The target is cyclic pyranopterin monophosphate synthase from Campylobacterota, possibly just one domain of it.

Target sequence: MDLTHINEKHNPKMVDVGDKEITKRVATASGVIHMQKATKEAILKEKTKKGAVLQTAIIAAIMGSKKTSELIPMCHNILIDGVDIDIEEIEDGFKIIATAKTTSKTGIEMEALTAVSVGLLTIYDMAKAIDREMVISDIRLEYKSGGKSGTFKRS

Starting binder: GSSEEFEEDLSQIKRVADYFLEWLRRQGRFDLSEVRDFIEALIEEFSGNPRVQRLLRRLLRAYERGEISDIEEFVRALERILGIRIRR

Co-folded model of the target and the binder:
């Protein structure tokens, strides 16, 4: 990979002390888990042996986002100002949406992606006794703002 | 009302705590950093309820004072501070 060539194109914009600004950064990620109708209904009615599946997934997603640097070797440890987790129903399962915020020199998109990933895996783990064919898919960045690369918004 | 929302939040916290403690027991060792992370996640998720927030922050302070050094002490702190009953 030729990262050196890309960096050399930006070397004339030397990062001096005056250019190292801490900014507010936001990222939103989402992902889905697909399951049998009976499995979805059991989760909604809390008939699984593991109790409140969706609430547990929310807590696990928050905890997981704060461990991103432990799981993803190239990520710096970032203080997270807040993580908001929403879970929406979809026709054949659930969608997790994670919005993470920080005030930092680095972005927070990996923390949002990790939150979603851990939340989805938690749903899988808690419901696998009744459905081993669930599919996690479409883990993706939806939005980010702040930093040098500017705003991204998925169309 | 407000009293009903408080009890509903405590009921949800009890359910999540039962799961988390079962997970901790299965690990075969007690990791205090996992307990802190769990308490902080609860504070974040239940930020909309001031009564719940006060109790959760008392729980965090108990952790910070070293009052939670094993699973049984954590169970006792949850029951004492939040007024919930943890599954055995």
């Amino acid at each position: 990979m030729d990262l050196t060539h890309i960096n050399e194109k930006h070397n004339p914009k030397m990062v001096d002390v005056g250019d190292k600004e801490i900014t507010k950064r936001v990222a939103t990620a989402s992902g889905v888990i697909h399951m049998q109708k009976a499995t979805k209904e059991a989760i909604l009615k809390e008939k699984t042996k593991k109790g409140a599946v969706l609430q547990t997934a929310i807590i696990a997603a928050i905890m997981g986002s704060k461990k991103t640097s432990e799981l993803i070797p190239m990520c710096h440890n970032i203080l997270i100002d807040g993580v908001d987790i929403d879970i929406e129903e979809i026709e054949d399962g659930f969608k997790i949406i994670a919005t993470a915020k920080t005030t930092s020199k680095t972005g927070i998109e990996m923390e949002a992606l990790t939150a979603v990933s851990v939340g989805l895996l938690t749903i899988y783990d808690m419901a696998k006794a009744i459905d081993r064919e669930m599919v996690i898919s479409d883990i993706r960045l939806e939005y980010k703002s702040g930093g040098k690369s500017g705003t991204f918004k998925r169309s | 009302g407000s009293s009903e929302e408080f009890e509903e939040d405590l009921s949800q916290i009890k359910r999540v705590a039962d799961y988390f403690l079962e997970w901790l027991r299965r690990q075969g060792r007690f990791d205090l950093s996992e307990v802190r992370d769990f308490i902080e996640a609860l504070i974040e998720e239940f930020s909309g309820n001031p009564r719940v927030q006060r109790l959760l922050r008392r729980l965090l302070r108990a952790y910070e004072r070293g009052e939670i050094s094993d699973i049984e002490e954590f169970v006792r702190a949850l029951e004492r501070i939040l007024g919930i009953r943890i599954r055995r």

Every structure and outcome here is a computed prediction, with no laboratory measurement behind it.

Bearing arginine 15 to glycine, leucine 21 to isoleucine and glutamate 34 to lysine, the first mutant was predicted to bind about as strongly as the start. In helix 1, position 15 gave up a salt bridge to the target's Glu46, while position 21 made no steady contact either way. In helix 2, position 34 lost its salt bridge to target Lys67. Either both bridges were dispensable or the effects cancelled. The starting design was kept.

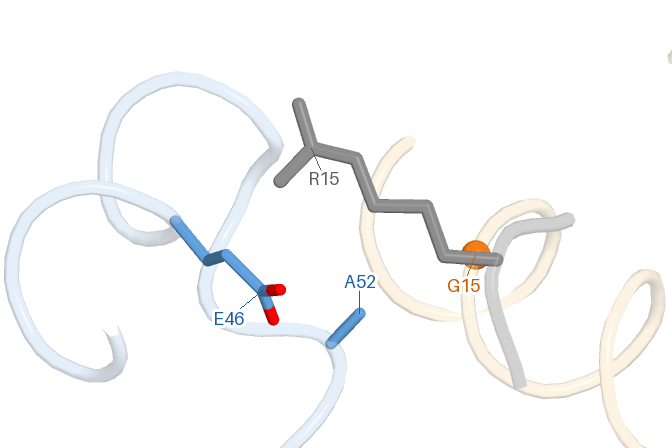
Arginine 15 to glycine near target Glu46 and Ala52, with the old side chain gray, the new residue orange and the target's residues blue. Here and below, any dashes link polar atoms that lie close in one sampled model; the text goes by what most predictions agree on, which may be fewer bonds.

Glutamate 44 to aspartate with phenylalanine 46 to aspartate, both in helix 2, pushed predicted binding sharply downward and left no reliable pose. Glu44 had hydrogen-bonded to the backbone of Val83 in a target strand, which the shorter aspartate may not reach. Phe46 had only grazed target Gln55 but may have supported the binder's fold.

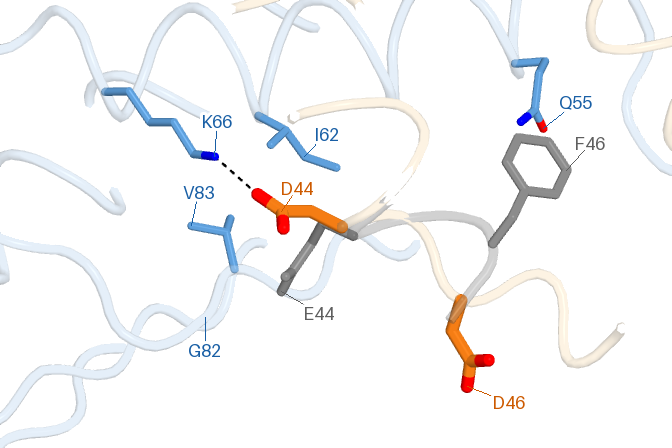
Glutamate 44 and phenylalanine 46 to aspartate, with target Gln55, Ile62 and Val83.

Carrying arginine 15 to glutamine, valine 16 to methionine and glutamate 34 to proline, the modelled complex appeared less stable than the start. The same two salt bridges went, and Met16 kept valine's contacts with target Gln55 and Ile59 but lost Thr56. Proline may also have strained helix 2.

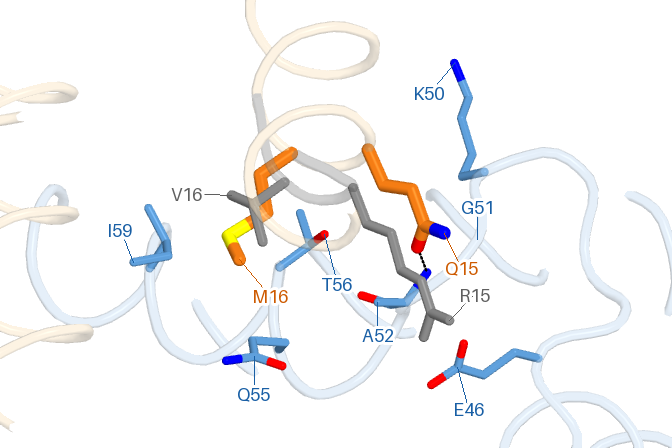
Valine 16 to methionine and arginine 15 to glutamine, with target Glu46, Gln55, Thr56 and Ile59.

With tyrosine 19 to asparagine and serine 47 to lysine in place, the binder was predicted to bind better. Tyr19, in helix 1, had lain against target Lys50, Thr56 and Met126, whereas the smaller asparagine hydrogen-bonded to Thr56. Lys47 gave a previously idle loop position a salt bridge to target Asp84, perhaps offsetting the like charge of binder Glu44, now close by. Either substitution could have been responsible, and both were carried forward.

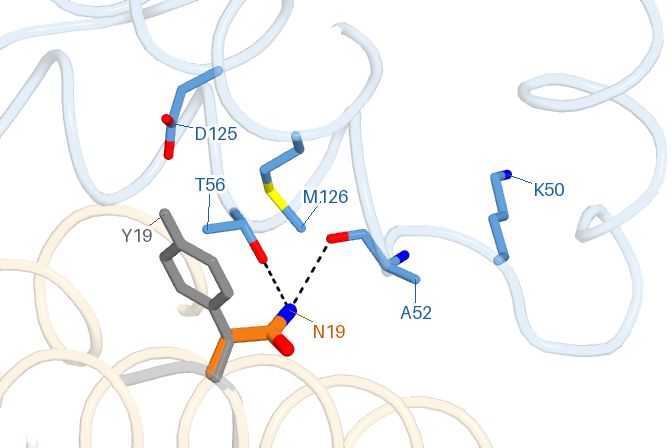
Tyrosine 19 to asparagine, with target Lys50, Thr56 and Met126.

Introduced into this binder, glutamate 34 to tryptophan and leucine 42 to phenylalanine gave a badly compromised predicted affinity. Trp34 merely brushed target Met63 and could not pair with Lys67. Phe42, in helix 2, still met target Ile59, but binder Glu45 lost its hydrogen bond to target Gln55, suggesting that the added bulk had shifted the helix.

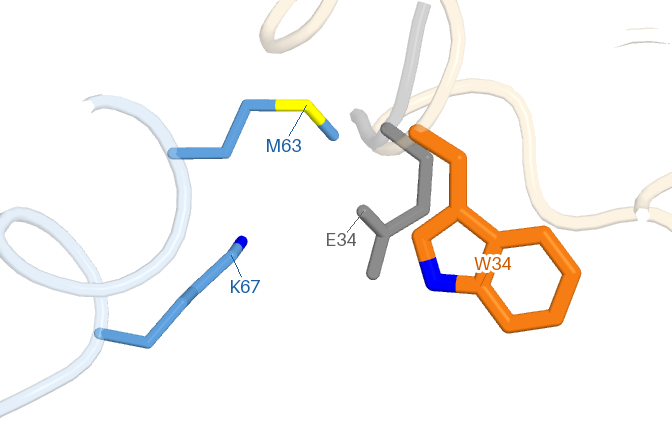
Glutamate 34 to tryptophan, with target Met63 and Lys67.

Bearing asparagine 19 to leucine, alanine 41 to glutamine and lysine 47 to glutamine, the binder was expected to bind far less strongly, and its placement became uncertain. The substitutions removed the chemistry for both the hydrogen bond to target Thr56 and the salt bridge to Asp84. Ala41, in helix 2, had sat against target Ile59 and Ile62, probably with little room for glutamine.

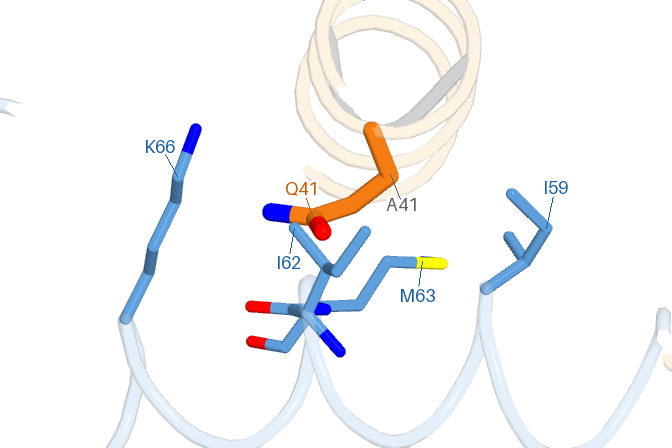
Alanine 41 to glutamine, laid onto the earlier pose, with target Ile59, Ile62 and Met63.

Glutamate 40 to aspartate with alanine 41 to leucine drove computed binding steeply down, again without a dependable pose. Shortening residue 40 in helix 2 may have broken its salt bridge to target Lys66. Leucine should suit the target's isoleucines chemically, so any trouble at 41 was more likely one of size.

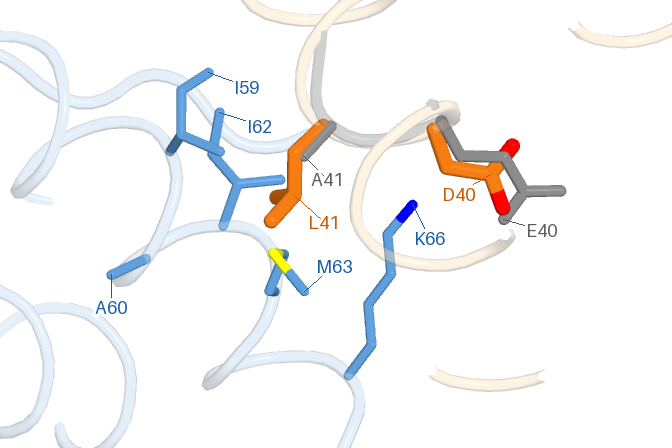
Alanine 41 to leucine and glutamate 40 to aspartate, laid onto the earlier pose, with target Ile59, Ile62 and Lys66.

Carrying glutamate 8 to methionine, glutamate 34 to asparagine and glutamate 40 to aspartate, the predicted complex looked much less stable than the best design so far and had no settled arrangement. Glu8, in helix 1, had made no steady contact. The other two had paired with target Lys67 and Lys66, and weakening both pairs together may have been costly.

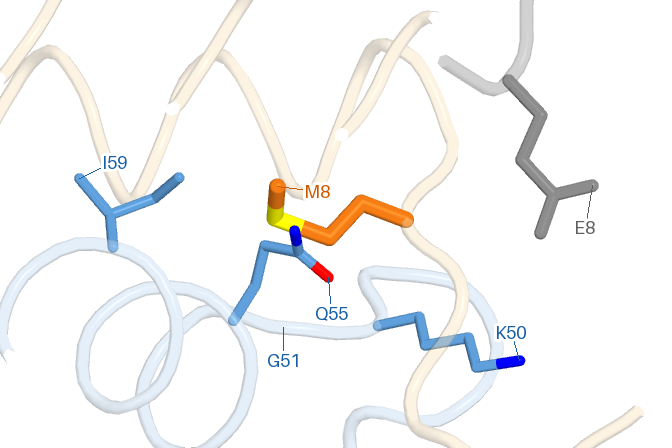
Glutamate 8 to methionine, laid onto the earlier pose, with target Lys50, Gln55 and Ile59.

With glutamate 34 to isoleucine and aspartate 37 to tyrosine, both in helix 2, the binder was modelled as binding far worse. Both new side chains rested on target Met63, and Tyr37 also met Lys67 and hydrogen-bonded to Glu70. Yet both salt bridges to Lys67 were gone, and the new contacts apparently could not replace them.

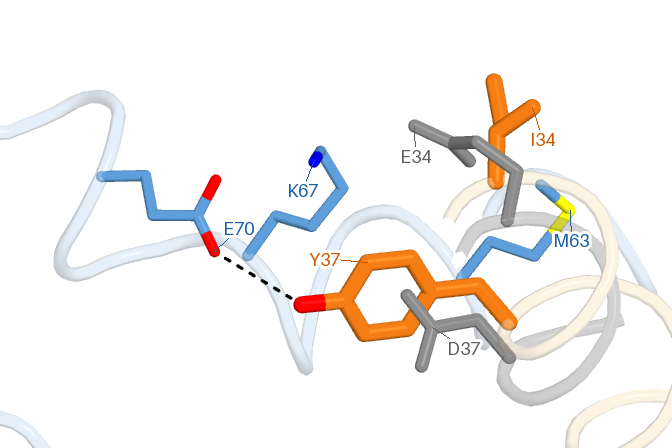
Aspartate 37 to tyrosine and glutamate 34 to isoleucine, with target Met63, Lys67 and Glu70.

Introducing valine 16 to proline, aspartate 37 to serine and alanine 41 to proline greatly reduced the expected affinity, and no convincing pose emerged. Proline lacks the amide hydrogen that a helix needs, so both binding helices were probably distorted where they met target Ile59. Serine also lacked the charge to pair with target Lys67.

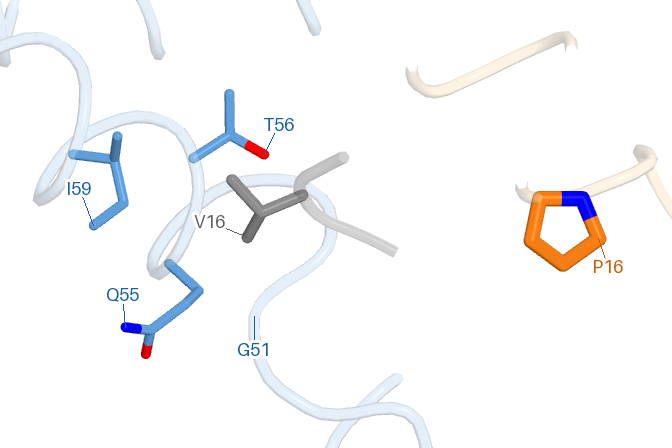
Valine 16 to proline, laid onto the earlier pose, with target Gln55, Thr56 and Ile59.

Bearing valine 16 to tyrosine, phenylalanine 38 to valine and glutamate 44 to phenylalanine, the binder was predicted to bind much more weakly and could not be placed with confidence. Tyrosine may have crowded the snug site at 16, while valine at 38, in helix 2, probably left a gap over target Ile59 and Met63. The ring of Phe44 could not hydrogen-bond to the target's Val83 backbone.

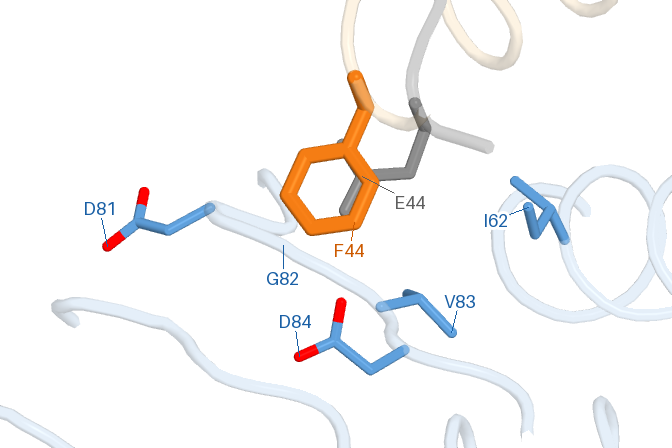
Glutamate 44 to phenylalanine, with target Ile62, Val83 and Asp84.

Alanine 41 to asparagine, glutamate 45 to methionine and lysine 47 to histidine sent predicted binding far downward, leaving the pose unresolved. Asparagine brought a larger, polar group to the target's Ile59 and Ile62. Methionine could not replace Glu45's hydrogen bond to target Gln55, and the mostly neutral histidine was an unlikely partner for Asp84.

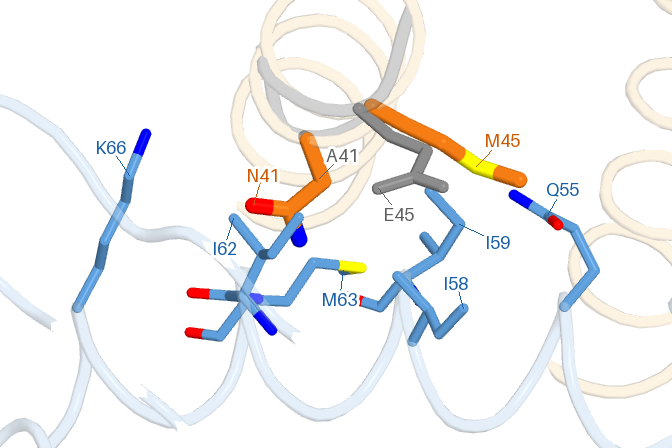
Glutamate 45 to methionine and alanine 41 to asparagine, laid onto the earlier pose, with target Gln55, Ile59 and Ile62.

Carrying alanine 17 to serine and glutamate 45 to arginine, the modelled complex appeared more stable than the best design so far. Position 17, in helix 1, made no steady contact before or after. Arg45, in helix 2, lost touch with target Ile58 but kept the hydrogen bond to Gln55 and the contact with Ile59. Glutamate and arginine both offer a polar tip on an aliphatic stem, which seems to suit this spot, though the contacts did not explain the gain. Both substitutions were retained.

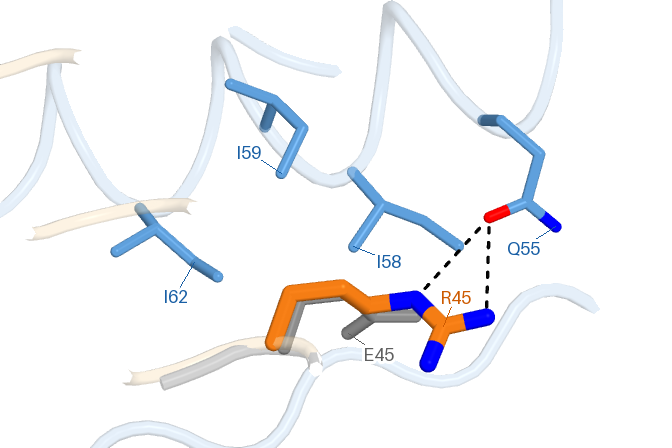
Glutamate 45 to arginine, with target Gln55, Ile58 and Ile59.

With asparagine 19 to glutamine, glutamate 22 to methionine and arginine 45 to methionine, the binder was expected to bind far worse. The longer Gln19 traded hydrogen bonds with target Thr56 and the Gly51 backbone for one with the Lys50 backbone. Position 22, in helix 1, lost a faint contact with Lys50. Met45 stayed on target Ile59 without bonding to Gln55, and binder Glu44 let go of the target's Val83 backbone, so several polar anchors disappeared together.

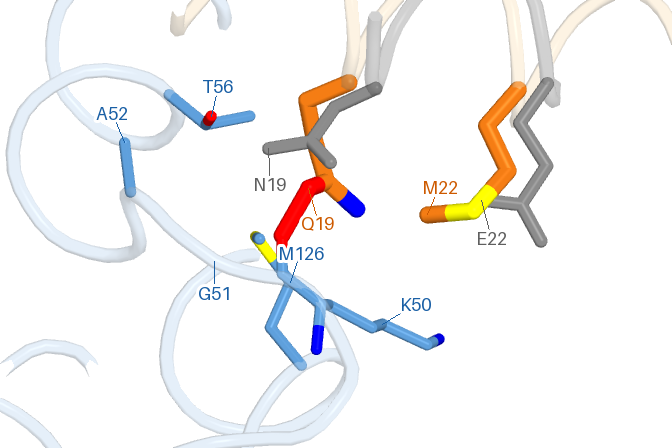
Asparagine 19 to glutamine and glutamate 22 to methionine, with target Lys50, Gly51 and Thr56.

Introduced together, asparagine 19 to glutamine, glutamate 22 to arginine and glutamate 34 to glutamine lowered the predicted affinity. Gln19 again abandoned target Thr56, Arg22 found no steady partner, and Gln34 lost the salt bridge to target Lys67. The drop was smaller than in the previous mutant, perhaps because Arg45 remained.

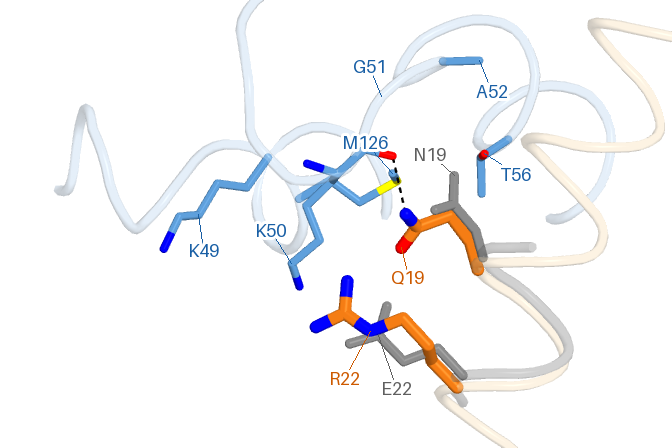
Asparagine 19 to glutamine and glutamate 22 to arginine, with target Lys50, Thr56 and Met126.

Bearing arginine 15 to glycine, leucine 78 to glutamine and isoleucine 86 to leucine, the binder was predicted to bind more strongly. Gly15 gave up contacts with target Glu46 and Ala52 and only grazed Lys50, while binder Ala41 gained a contact with target Met63. Positions 78, in helix 4, and 86, in a loop, had no steady target contacts. The contacts did not readily explain the improvement, and all three substitutions were kept.

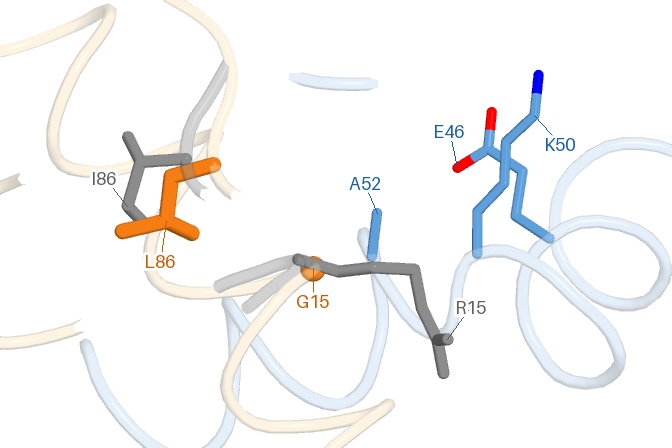
Arginine 15 to glycine and isoleucine 86 to leucine, with target Glu46, Lys50 and Ala52.

That mutant was the best design overall, with a confidently modelled interface and far better predicted binding than the start. It carried Gly15, Ser17, Asn19, Arg45, Lys47, Gln78 and Leu86.

Final binder: GSSEEFEEDLSQIKGVSDNFLEWLRRQGRFDLSEVRDFIEALIERFKGNPRVQRLLRRLLRAYERGEISDIEEFVRAQERILGIRLRR

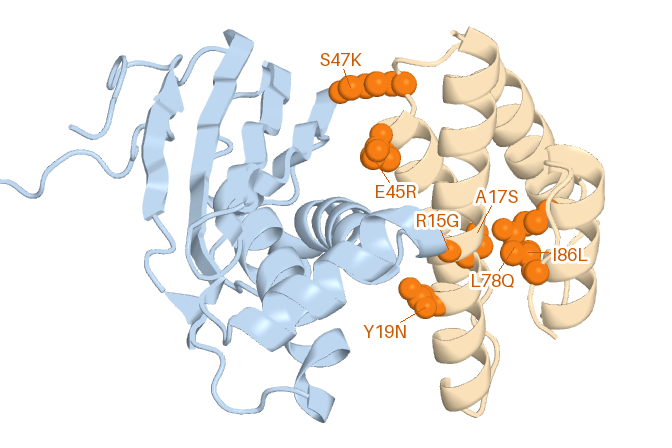
The final complex, with the target pale blue, the binder pale orange and side chains that differ from the start as orange spheres.

For this target, the predictions favor a close-fitting hydrophobic centre over its Ile59, Ile62 and Met63, supplied by the binder's compact Val16, aromatic Phe38, small Ala41 and aliphatic Leu42. Around it they favor polar side chains of the right reach: asparagine at 19 for target Thr56, glutamate at 44 for the Val83 backbone, a long hydrogen-bonding residue such as arginine at 45 for Gln55, and lysine at 47 for Asp84. Acidic residues among binder positions 34, 37 and 40 suit the target's Lys66 and Lys67, although one mutant lost the bridge from 34 at no net cost. Arginine at 15 appears dispensable.

The predictions argue against bulk at 16, 41 or 42, proline in the binding helices, shortening the glutamates at 40 or 44, and exchanging polar anchors for hydrophobic side chains. Because every mutant combined substitutions, each of these preferences remains an inference.